# Redesigning a nanobody against ribosomal protein bL21

The target was bacterial large ribosomal subunit protein bL21.

Target sequence: MYAVVRTGGQQYRVSTGDTITVKRLEAEVGAEVELSDILLIAGGDAGPQIGAPVVDGAVVRARVDSHQKGDKRETFKYIRRHRSRVRRGFRPSETTLTITAVEA

Starting nanobody, numbered sequentially along the chain: QVQLQESGGGLVQAGGSLRLSCAASGQGFSILAMGWFRQAPGKEREFVALIIFDLDSTYYADSVQGRFTISRDNAETTVYLQMNSLKPEDTAVYYCAAIALNLELPHLVKLYWGQGTQVTVSS

Here is the predicted structure of the unmutated complex.
Amino acid sequence: MYAVVRTGGQQYRVSTGDTITVKRLEAEVGAEVELSDILLIAGGDAGPQIGAPVVDGAVVRARVDSHQKGDKRETFKYIRRHRSRVRRGFRPSETTLTITAVEA
Amino acid sequence: QVQLQESGGGLVQAGGSLRLSCAASGQGFSILAMGWFRQAPGKEREFVALIIFDLDSTYYADSVQGRFTISRDNAETTVYLQMNSLKPEDTAVYYCAAIALNLELPHLVKLYWGQGTQVTVSS
């Protein structure tokens, strides 16, 4: 059984025991969080459950393993007055989660 | 990236049949599921049919159960919607959708939509 969950503008296929890295969540390391923005549940006894727009009554539970900065990425900024492009690096804030339950 | 190309829409008399096709193409992905949604004028987009590739299972909205059949070509990433016993209420723009796994970043999925194809069922 797995779920497709949406968090931080991204979608993830997850099963119990999986580890995923998502946009930073505001929870302490070791805390349990609930992901309730569930688009699909599949592989359960009742067949697939499809969100309209989300699957009602379903929840994914996860434990916060860590928070970190991700790999450095580049952005471009056009500076009109100098007719030049400025490249800037940034590192996105991330949270690593272990999925503890998929409850349909 | 995944690109979806829909075909097969058109005008048909009530009681008639149409077959829609949706081909998925691109690199760096694995298709988890594909399906069909539809939107009639003034209404919200609604689910029609889904096929889940790794489970080889299908699911249908109650309003089309027994009349529509979703299937796929195993050799290519193409799904079909066979629509039988069509009713004027089936008139809508039909959209193909896909859920694709990123081959480089496991667990990460993206949802993709086709451009839509018009189905018009006249009485």

Every structure and outcome here is a computer prediction, and none was measured.

## CDR1, CDR2 and their partners in CDR3

Trial 1 made two swaps in the nanobody, p.Leu32Val in CDR1 and p.Asp54Val in CDR2. Leu32 lay against the target's Tyr2 and Arg13, and Asp54 grazed the same pair. Predicted binding was sharply reduced, and the complex could not be modelled reliably. Losing a negative charge near an arginine may have hurt, as may the shorter, branched side chain at 32.

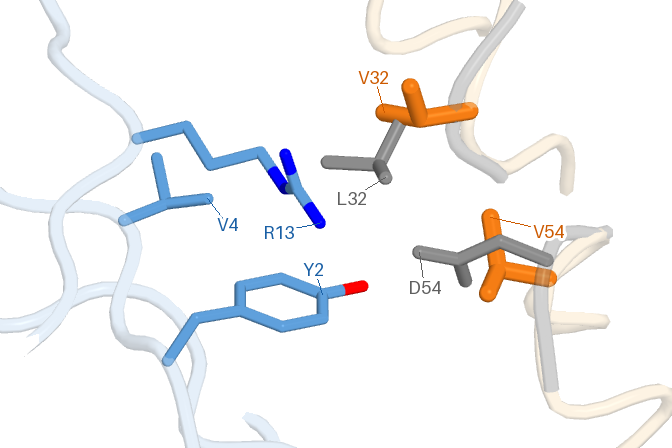
The swaps p.Leu32Val and p.Asp54Val near target Tyr2, Val4 and Arg13, with old side chains in gray, new ones in orange and target residues in blue. Only one of the repeated predictions is pictured each time, with dashes for its possible hydrogen bonds; some don't hold up in repeat predictions, and the text doesn't count them.

Trial 2 combined p.Leu32Gln, p.Tyr59Val and p.Val109Gln. Besides Leu32, this altered Tyr59 in CDR2, which rested on target Pro48 and Ile50, and Val109 in CDR3, which touched target Gln11 and Tyr12 and made a backbone-to-backbone hydrogen bond with Gln11. The result was a large reduction in predicted binding, again without a trustworthy structure. Polar glutamines may have been poor substitutes for nonpolar contacts, but the three swaps could not be separated.

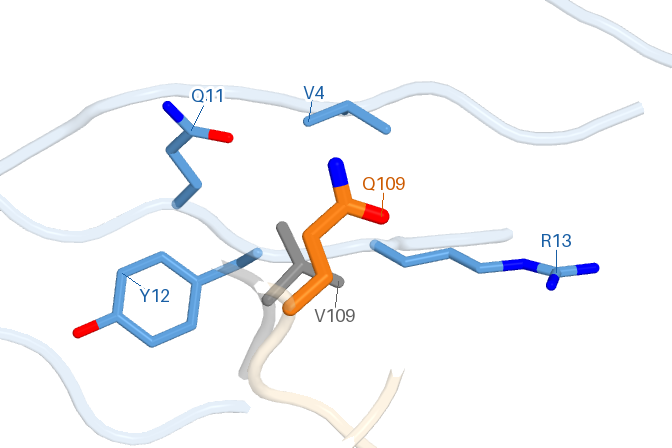
The swap p.Val109Gln with target Val4, Gln11, Tyr12 and Arg13.

Trial 3 paired p.Tyr59Phe, at the contact with target Pro48 and Ile50, with p.Leu111Pro, at a CDR3 leucine that met target Gln11 and Leu39. Predicted binding was reduced. Phe59 kept both of the tyrosine's partners, whereas Pro111 only brushed Gln11. That made proline, with its short reach and constrained backbone, the likelier cause.

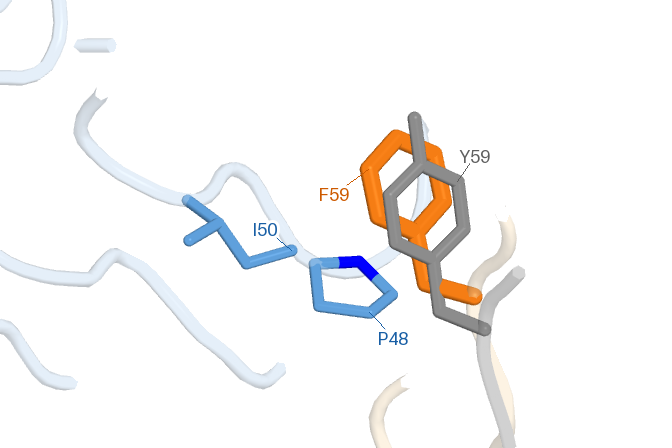
The swap p.Tyr59Phe beside target Pro48 and Ile50.

Trial 4 shortened two side chains with p.Ile52Val and p.Leu108Val. Ile52 in CDR2 touched target Pro48, and Leu108 in CDR3 touched target Gln10 and Tyr12. Predicted binding was essentially unchanged, so the starting nanobody remained the best design so far. Val52 still reached Pro48, and Val108 kept Tyr12 while giving up Gln10, suggesting that the Gln10 contact was dispensable.

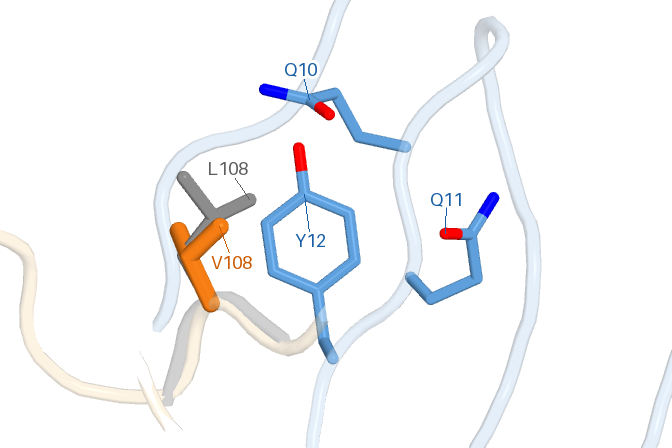
The swap p.Leu108Val beside target Gln10, Gln11 and Tyr12.

In trial 5, p.Leu32Gly removed the side chain lying on target Tyr2 and Arg13, and p.Tyr59Pro replaced the ring over target Pro48 and Ile50. Predicted binding hardly moved, and the swaps were not kept. Gly32 made no stable contact, and Pro59 held only Pro48. The nanobody had resettled: its Phe47 and Leu50 moved from target Ile50 to Pro48, its Phe37 picked up Ile50, and its Leu55 left target Ala42. This rearrangement may have offset the losses, and it showed that a shorter residue at 32 was not necessarily costly.

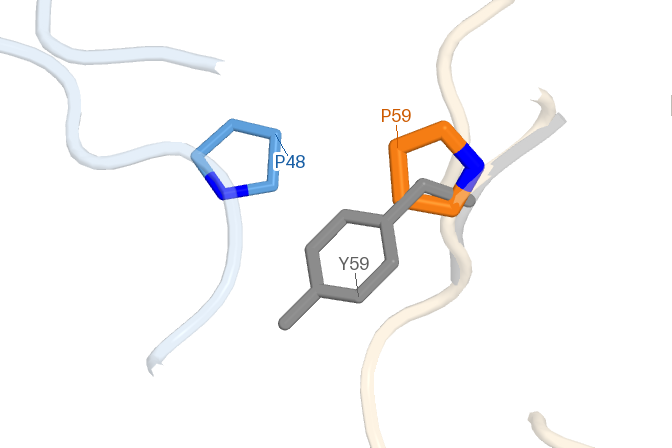
The swap p.Tyr59Pro near target Pro48, with the old binder laid onto the new pose.

Trial 6 introduced p.Leu32Trp and p.Leu105Asn. Leu32 was the contact with target Tyr2 and Arg13, while Leu105 in CDR3 had no lasting partner on the target. Predicted binding was improved, and this became the best design so far. Trp32 kept both partners and extended to target Leu40, while Asn105 stayed out of contact. The nanobody's Val109 also gained target Arg13, its Phe37 gained target Ile50, and its Leu50 shifted from Ile50 to Pro48. A broad indole ring suits aromatic, arginine and aliphatic neighbours, so tryptophan was the plausible contributor, although it was not tested alone.

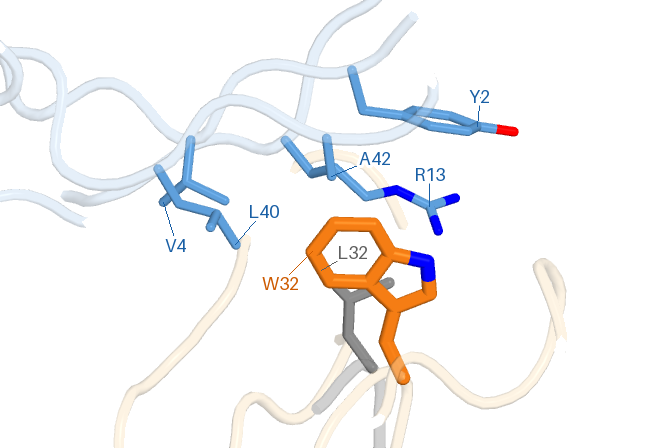
The swap p.Leu32Trp among target Tyr2, Val4, Arg13, Leu40 and Ala42.

## CDR2, CDR3 and the surface around target Pro48

With Trp32 and Asn105 carried forward, trial 7 tested p.Leu50Arg and p.Leu55Tyr. These CDR2 leucines touched target Pro48 and Ala42, respectively. Predicted binding was greatly reduced. Arg50 only skimmed Pro48, and Tyr55 found no steady partner. Some contacts formed elsewhere, including a hydrogen bond from the nanobody's Tyr59 to the backbone of target Gly47. However, its Trp32 lost target Leu40, its Phe47 lost target Ile50, and its Asp54 lost a salt bridge to target Arg13. Larger, more polar residues probably fitted these nonpolar spots poorly.

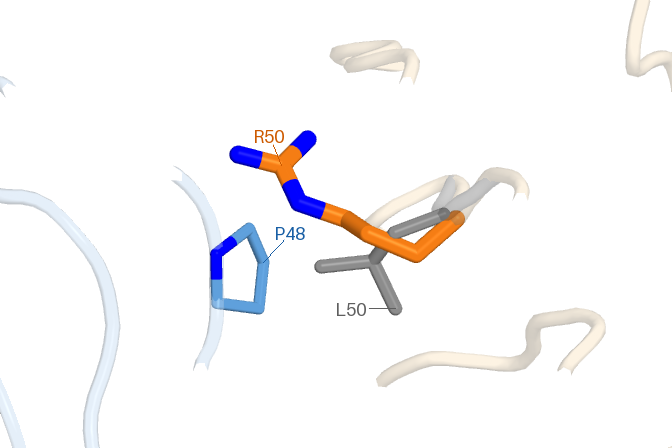
The swap p.Leu50Arg near target Pro48, with the old binder laid onto the new pose.

Trial 8 brought in p.Tyr59Glu and p.Val109Ser. Tyr59 now covered target Gly47 and Pro48, and Val109 nestled against target Gln11, Tyr12 and Arg13. A steep reduction in predicted binding followed. Glu59 retained only Pro48. Ser109 kept the backbone hydrogen bond with Gln11 but none of valine's packing, and the nanobody's Leu111 lost Gln11 too. The hydrogen bond was apparently not enough without nonpolar bulk beside it, though the new charge at 59 may have shared the blame.

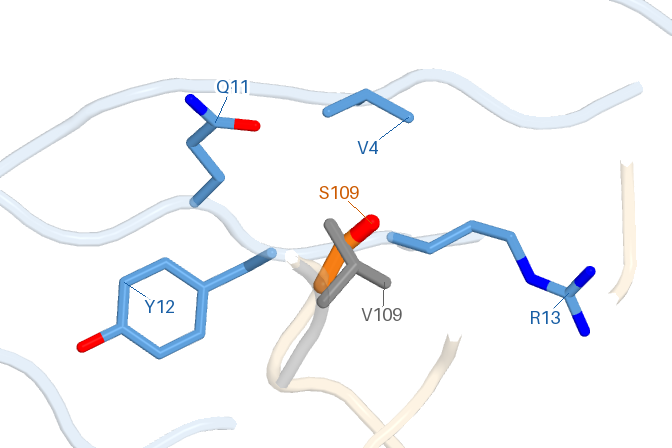
The swap p.Val109Ser with target Val4, Gln11, Tyr12 and Arg13.

Trial 9 joined p.Leu50Tyr, p.Ile52Pro and p.Leu108Phe. Leu50 sat on target Pro48, Ile52 lightly touched target Ala42, and Leu108 met target Gln10 and Tyr12. Predicted binding was heavily reduced, and no dependable arrangement emerged. The aromatic rings may have crowded sites that suited leucine, or proline may have distorted CDR2.

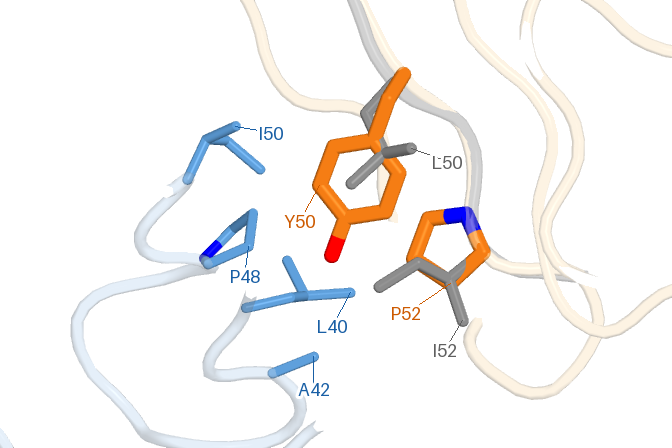
The swaps p.Leu50Tyr and p.Ile52Pro near target Leu40, Ala42, Pro48 and Ile50, with the variant laid onto the earlier design's pose.

Trial 10 comprised p.Tyr59Trp, p.Leu101Arg and p.Val109Leu. Tyr59 lay over target Gly47 and Pro48, Leu101 in CDR3 leaned on target Arg13, and Val109 spanned target Gln11 to Arg13. Here too predicted binding was much reduced, leaving the nanobody's placement uncertain. An arginine facing Arg13 could be repelled, and leucine favours an extended strand less than valine does, but neither explanation was isolated.

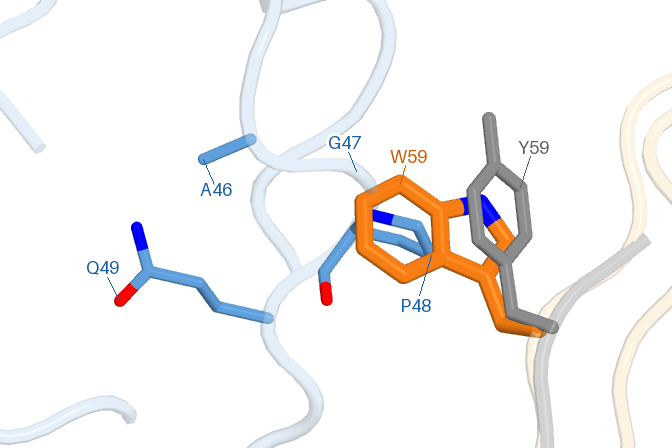
The swap p.Tyr59Trp near target Ala46, Gly47, Pro48 and Gln49, with the variant laid onto the earlier design's pose.

## CDR3 along the target strand from Gln10 to Arg13

Trial 11 moved a proline within CDR3 through p.Pro106Leu and p.Leu108Pro. Pro106 had only a glancing contact with target Arg13, and Leu108 lay on target Gln10 and Tyr12. Predicted binding was severely reduced, with no credible model of the complex. Position 108 sat between nanobody residues 107 and 109, both hydrogen-bonded to the target strand through their backbones. Proline there could have disrupted that pairing, while removing Pro106 could have loosened the loop.

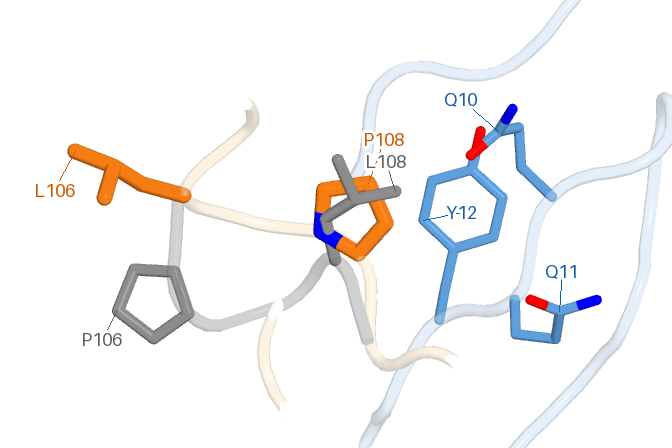
The swaps p.Leu108Pro and p.Pro106Leu beside target Gln10, Gln11 and Tyr12.

Trial 12 exchanged two leucines for their isomer, with p.Leu108Ile at target Gln10 and Tyr12 and p.Leu111Ile at target Gln11. Predicted binding stayed about level, and neither swap was adopted. Ile108 kept Tyr12 and lost Gln10, just as valine had, while Ile111 made faint contact with target Gln11 and Leu39. Position 108 seemed to accept any of these branched aliphatic side chains against the tyrosine ring.

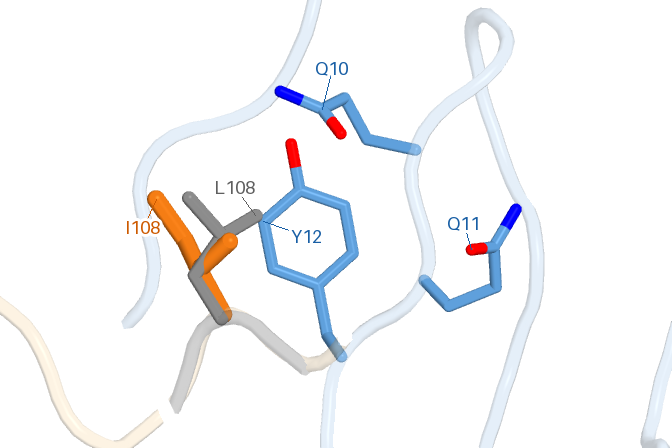
The swap p.Leu108Ile beside target Gln10, Gln11 and Tyr12.

In trial 13 the swaps were p.Trp32Gln and p.His107Ala. Trp32 covered target Tyr2, Arg13 and Leu40. His107 paired its backbone with that of target Arg13 and touched target Asp18 and Ile20. Predicted binding was reduced by a wide margin, and the structure was too uncertain to interpret. Removing both rings probably stripped packing from two separate patches at once.

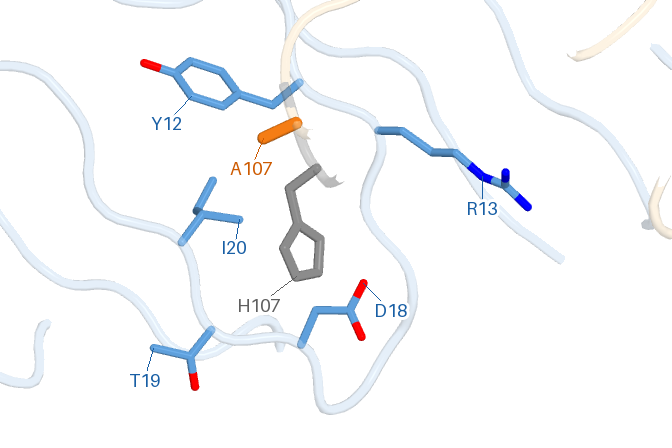
The swap p.His107Ala with target Tyr12, Arg13, Asp18, Thr19 and Ile20.

## The target loop from Gly43 to Ile50, and the CDR3 contacts

Trial 14 tried p.Tyr59Asn and p.Leu111Val. Tyr59 rested on target Gly47 and Pro48, and Leu111 on target Gln11. Predicted binding was improved, making this the best design so far. Asn59 still touched Pro48 and now hydrogen-bonded to its backbone, whereas Val111 had no persistent contact. The nanobody's Trp32 added target Val4 and Ala42, and its Leu50 took over target Ile50 from its Phe37. A short, neutral amide is well suited to exposed loop backbone, which pointed to asparagine, although valine may have helped the nanobody settle.

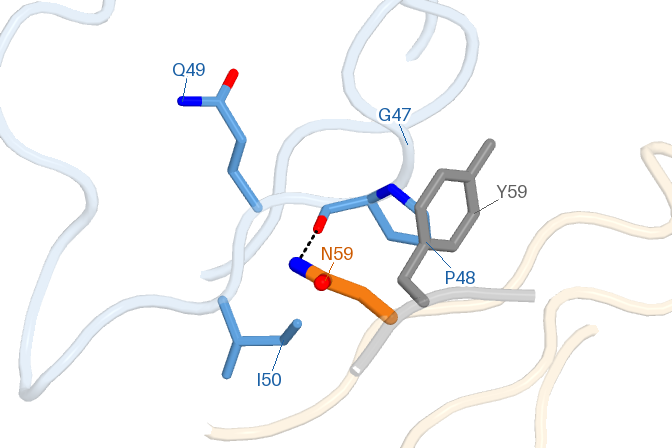
The swap p.Tyr59Asn beside target Gly47, Pro48, Gln49 and Ile50.

Building on Asn59 and Val111, trial 15 made p.Ile52Tyr, p.Thr58Ala and p.Lys110Asp. Ile52 contacted target Ala42 and Pro48. Thr58 just reached target Gly47 and Pro48, and Lys110 just reached target Gln11. Predicted binding was strongly reduced. Tyr52 kept the isoleucine's partners and added target Leu40, Ala58 drew away, Asp110 still grazed Gln11, and the nanobody's Leu50 lost Pro48. These modest changes did not explain so large a drop.

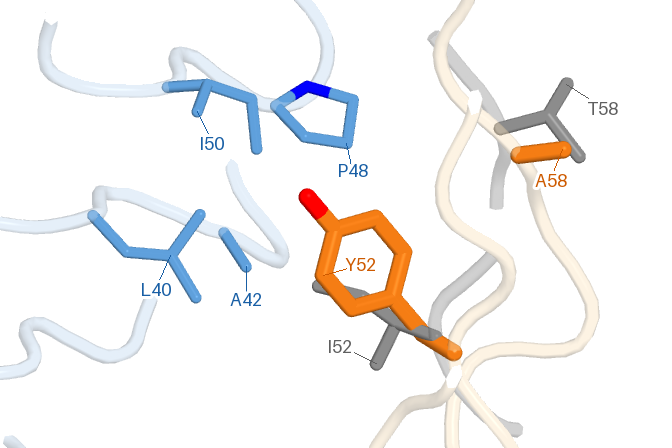
The swaps p.Ile52Tyr and p.Thr58Ala near target Leu40, Ala42, Pro48 and Ile50.

Trial 16 combined p.Ile52Tyr with p.Leu101Gln and p.Val111Thr. Ile52 again began on target Ala42 and Pro48, Leu101 lay against target Arg13, and Val111 was out of steady contact. The reduction in predicted binding was large, and no reliable complex was obtained. As in trial 10, a polar residue had replaced Leu101, hinting that the aliphatic stretch of Arg13 preferred a nonpolar neighbour, though other swaps were present both times.

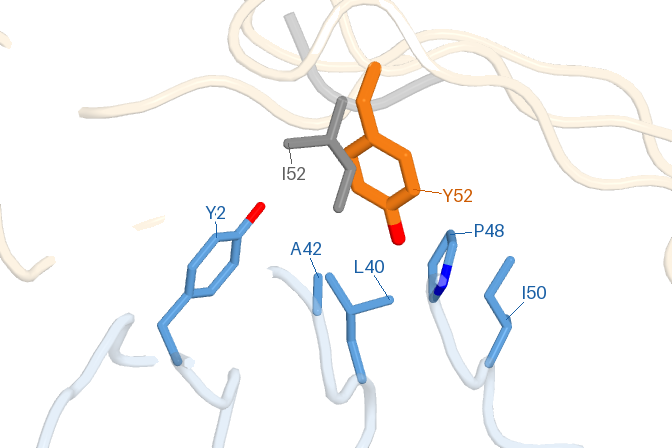
The swap p.Ile52Tyr with target Tyr2, Leu40, Ala42, Pro48 and Ile50.

Trial 17 put p.Ile52Tyr together with p.Ser57Arg and p.Val111Leu. Ile52 touched target Ala42 and Pro48, Ser57 in CDR2 touched Pro48, and Val111 had no regular partner. Predicted binding was improved, and all three swaps entered the best design so far.

Tyr52 and Arg57 both hydrogen-bonded to the backbone of target Gly43, and Arg57 formed a salt bridge with target Asp45. The restored Leu111 reached target Val4 and Leu40, which the nanobody's Trp32 gave up as it gained Gly43. The nanobody's Phe47 moved from target Ile50 to Gly47, and its Phe37 regained Ile50. Glycines leave backbone accessible, so this acidic loop plausibly suited hydrogen-bond donors and a positive charge. Since Tyr52 had also appeared in two much poorer variants, any benefit from it seemed to depend on the accompanying swaps.

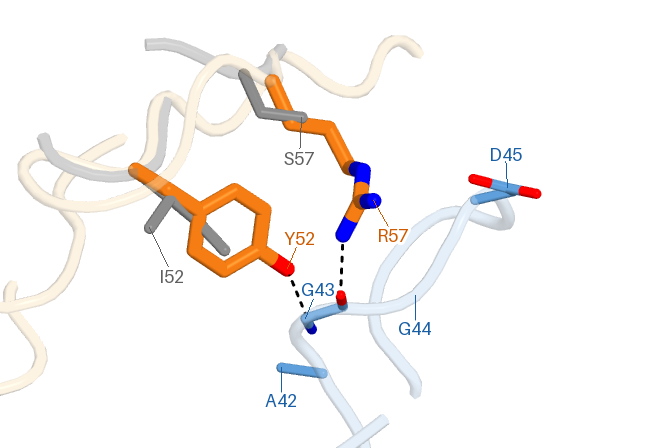
The swaps p.Ile52Tyr and p.Ser57Arg beside target Ala42, Gly43, Gly44 and Asp45, with the old binder laid onto the new pose.

Trial 18 tested p.Asn59Tyr and p.His107Tyr. Asn59 now hydrogen-bonded to the backbone of target Gly44 and Asp45 and touched Gly47. His107 had its backbone pairing with target Arg13, further hydrogen bonds to the backbone of target Arg13 and Thr19, and contact with target Asp18 and Ile20. Predicted binding was markedly reduced.

Tyr59 spread over target Asp45 to Pro48 but kept only the hydrogen bond to Gly44. Tyr107 preserved the pairing and packing but lost histidine's additional bonds. Elsewhere, the nanobody's Trp32, Phe47 and Leu111 lost target Gly43, Gly47 and Leu40, respectively. Extra surface apparently could not replace well-placed hydrogen bonds.

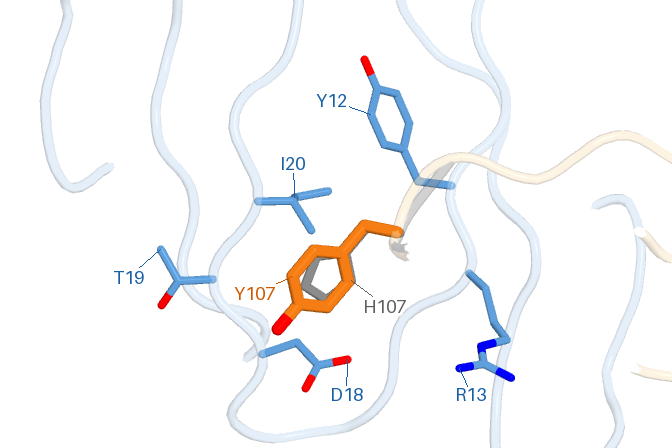
The swap p.His107Tyr with target Tyr12, Arg13, Asp18, Thr19 and Ile20.

Trial 19 made p.Leu108Gly and p.Leu111Val. Leu108 rested on target Gln10 and Tyr12, and Leu111 on target Val4 and Leu40. Predicted binding was drastically reduced, and the complex had no well-defined structure. Glycine probably both uncovered Tyr12 and made the paired strand more flexible. Valine at 111 had been acceptable earlier, but might have been too short for the contacts leucine now made.

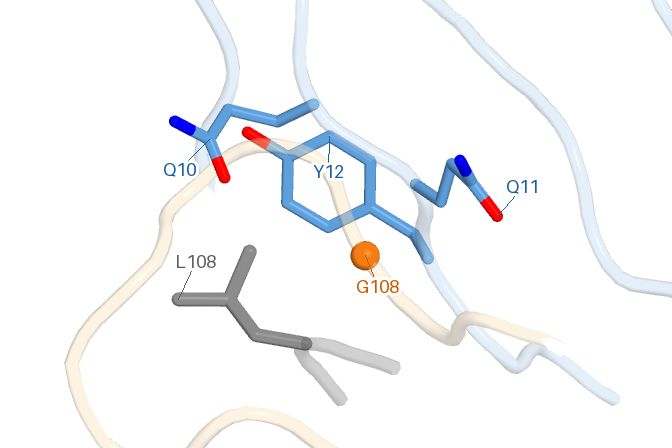
The swap p.Leu108Gly beside target Gln10, Gln11 and Tyr12, with the variant laid onto the earlier design's pose.

## What bL21 asks of a binder

The best design overall came from trial 17: QVQLQESGGGLVQAGGSLRLSCAASGQGFSIWAMGWFRQAPGKEREFVALIYFDLDRTNYADSVQGRFTISRDNAETTVYLQMNSLKPEDTAVYYCAAIALNLENPHLVKLYWGQGTQVTVSS

It carried p.Leu32Trp, p.Ile52Tyr, p.Ser57Arg, p.Tyr59Asn and p.Leu105Asn, with position 111 back at leucine. Its predicted binding was greatly improved over the start, and its interface was modelled with confidence.

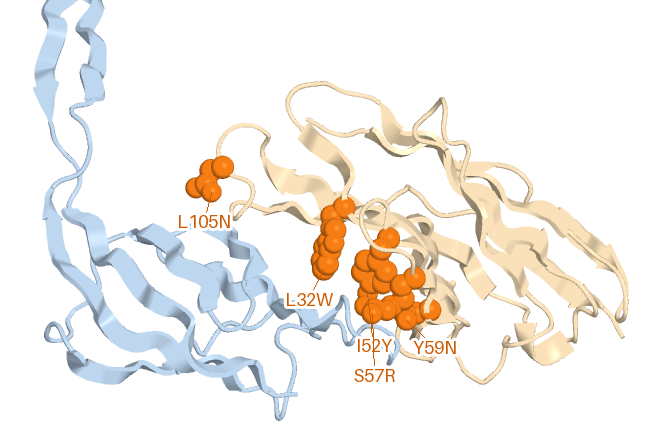
The final complex, with the target in pale blue, the binder in pale orange and side chains that differ from the start as orange spheres.

The predictions favored a CDR3 paired, backbone to backbone, with target Gln11 and Arg13. On the binder, that meant histidine at 107 for its additional hydrogen bonds, a branched aliphatic residue at 108 against target Tyr12, and valine at 109. Around this pairing they favored nonpolar cover: tryptophan at 32 over target Tyr2 and Arg13, leucine at 101 beside Arg13, and, in the final arrangement, leucine at 111 against target Val4 and Leu40.

At the target's loop, the predictions favored binder side chains that could hydrogen-bond to the backbone from Gly43 to Asp45. Tyr52, Arg57 and Asn59 did this together, with Arg57 also matching the charge of Asp45. The binder's Leu50 and framework residues Phe37, Phe47 and Trp113 supplied nonpolar contact around target Pro48 and Ile50.

The predictions disfavored binders with proline, glycine or phenylalanine at 108, any tested replacement at 107 or 109, polar residues at 101, glutamine or valine at 32, and arginine or tyrosine at 50. Because every trial changed more than one residue, these were patterns across combinations, and no single swap's effect was established.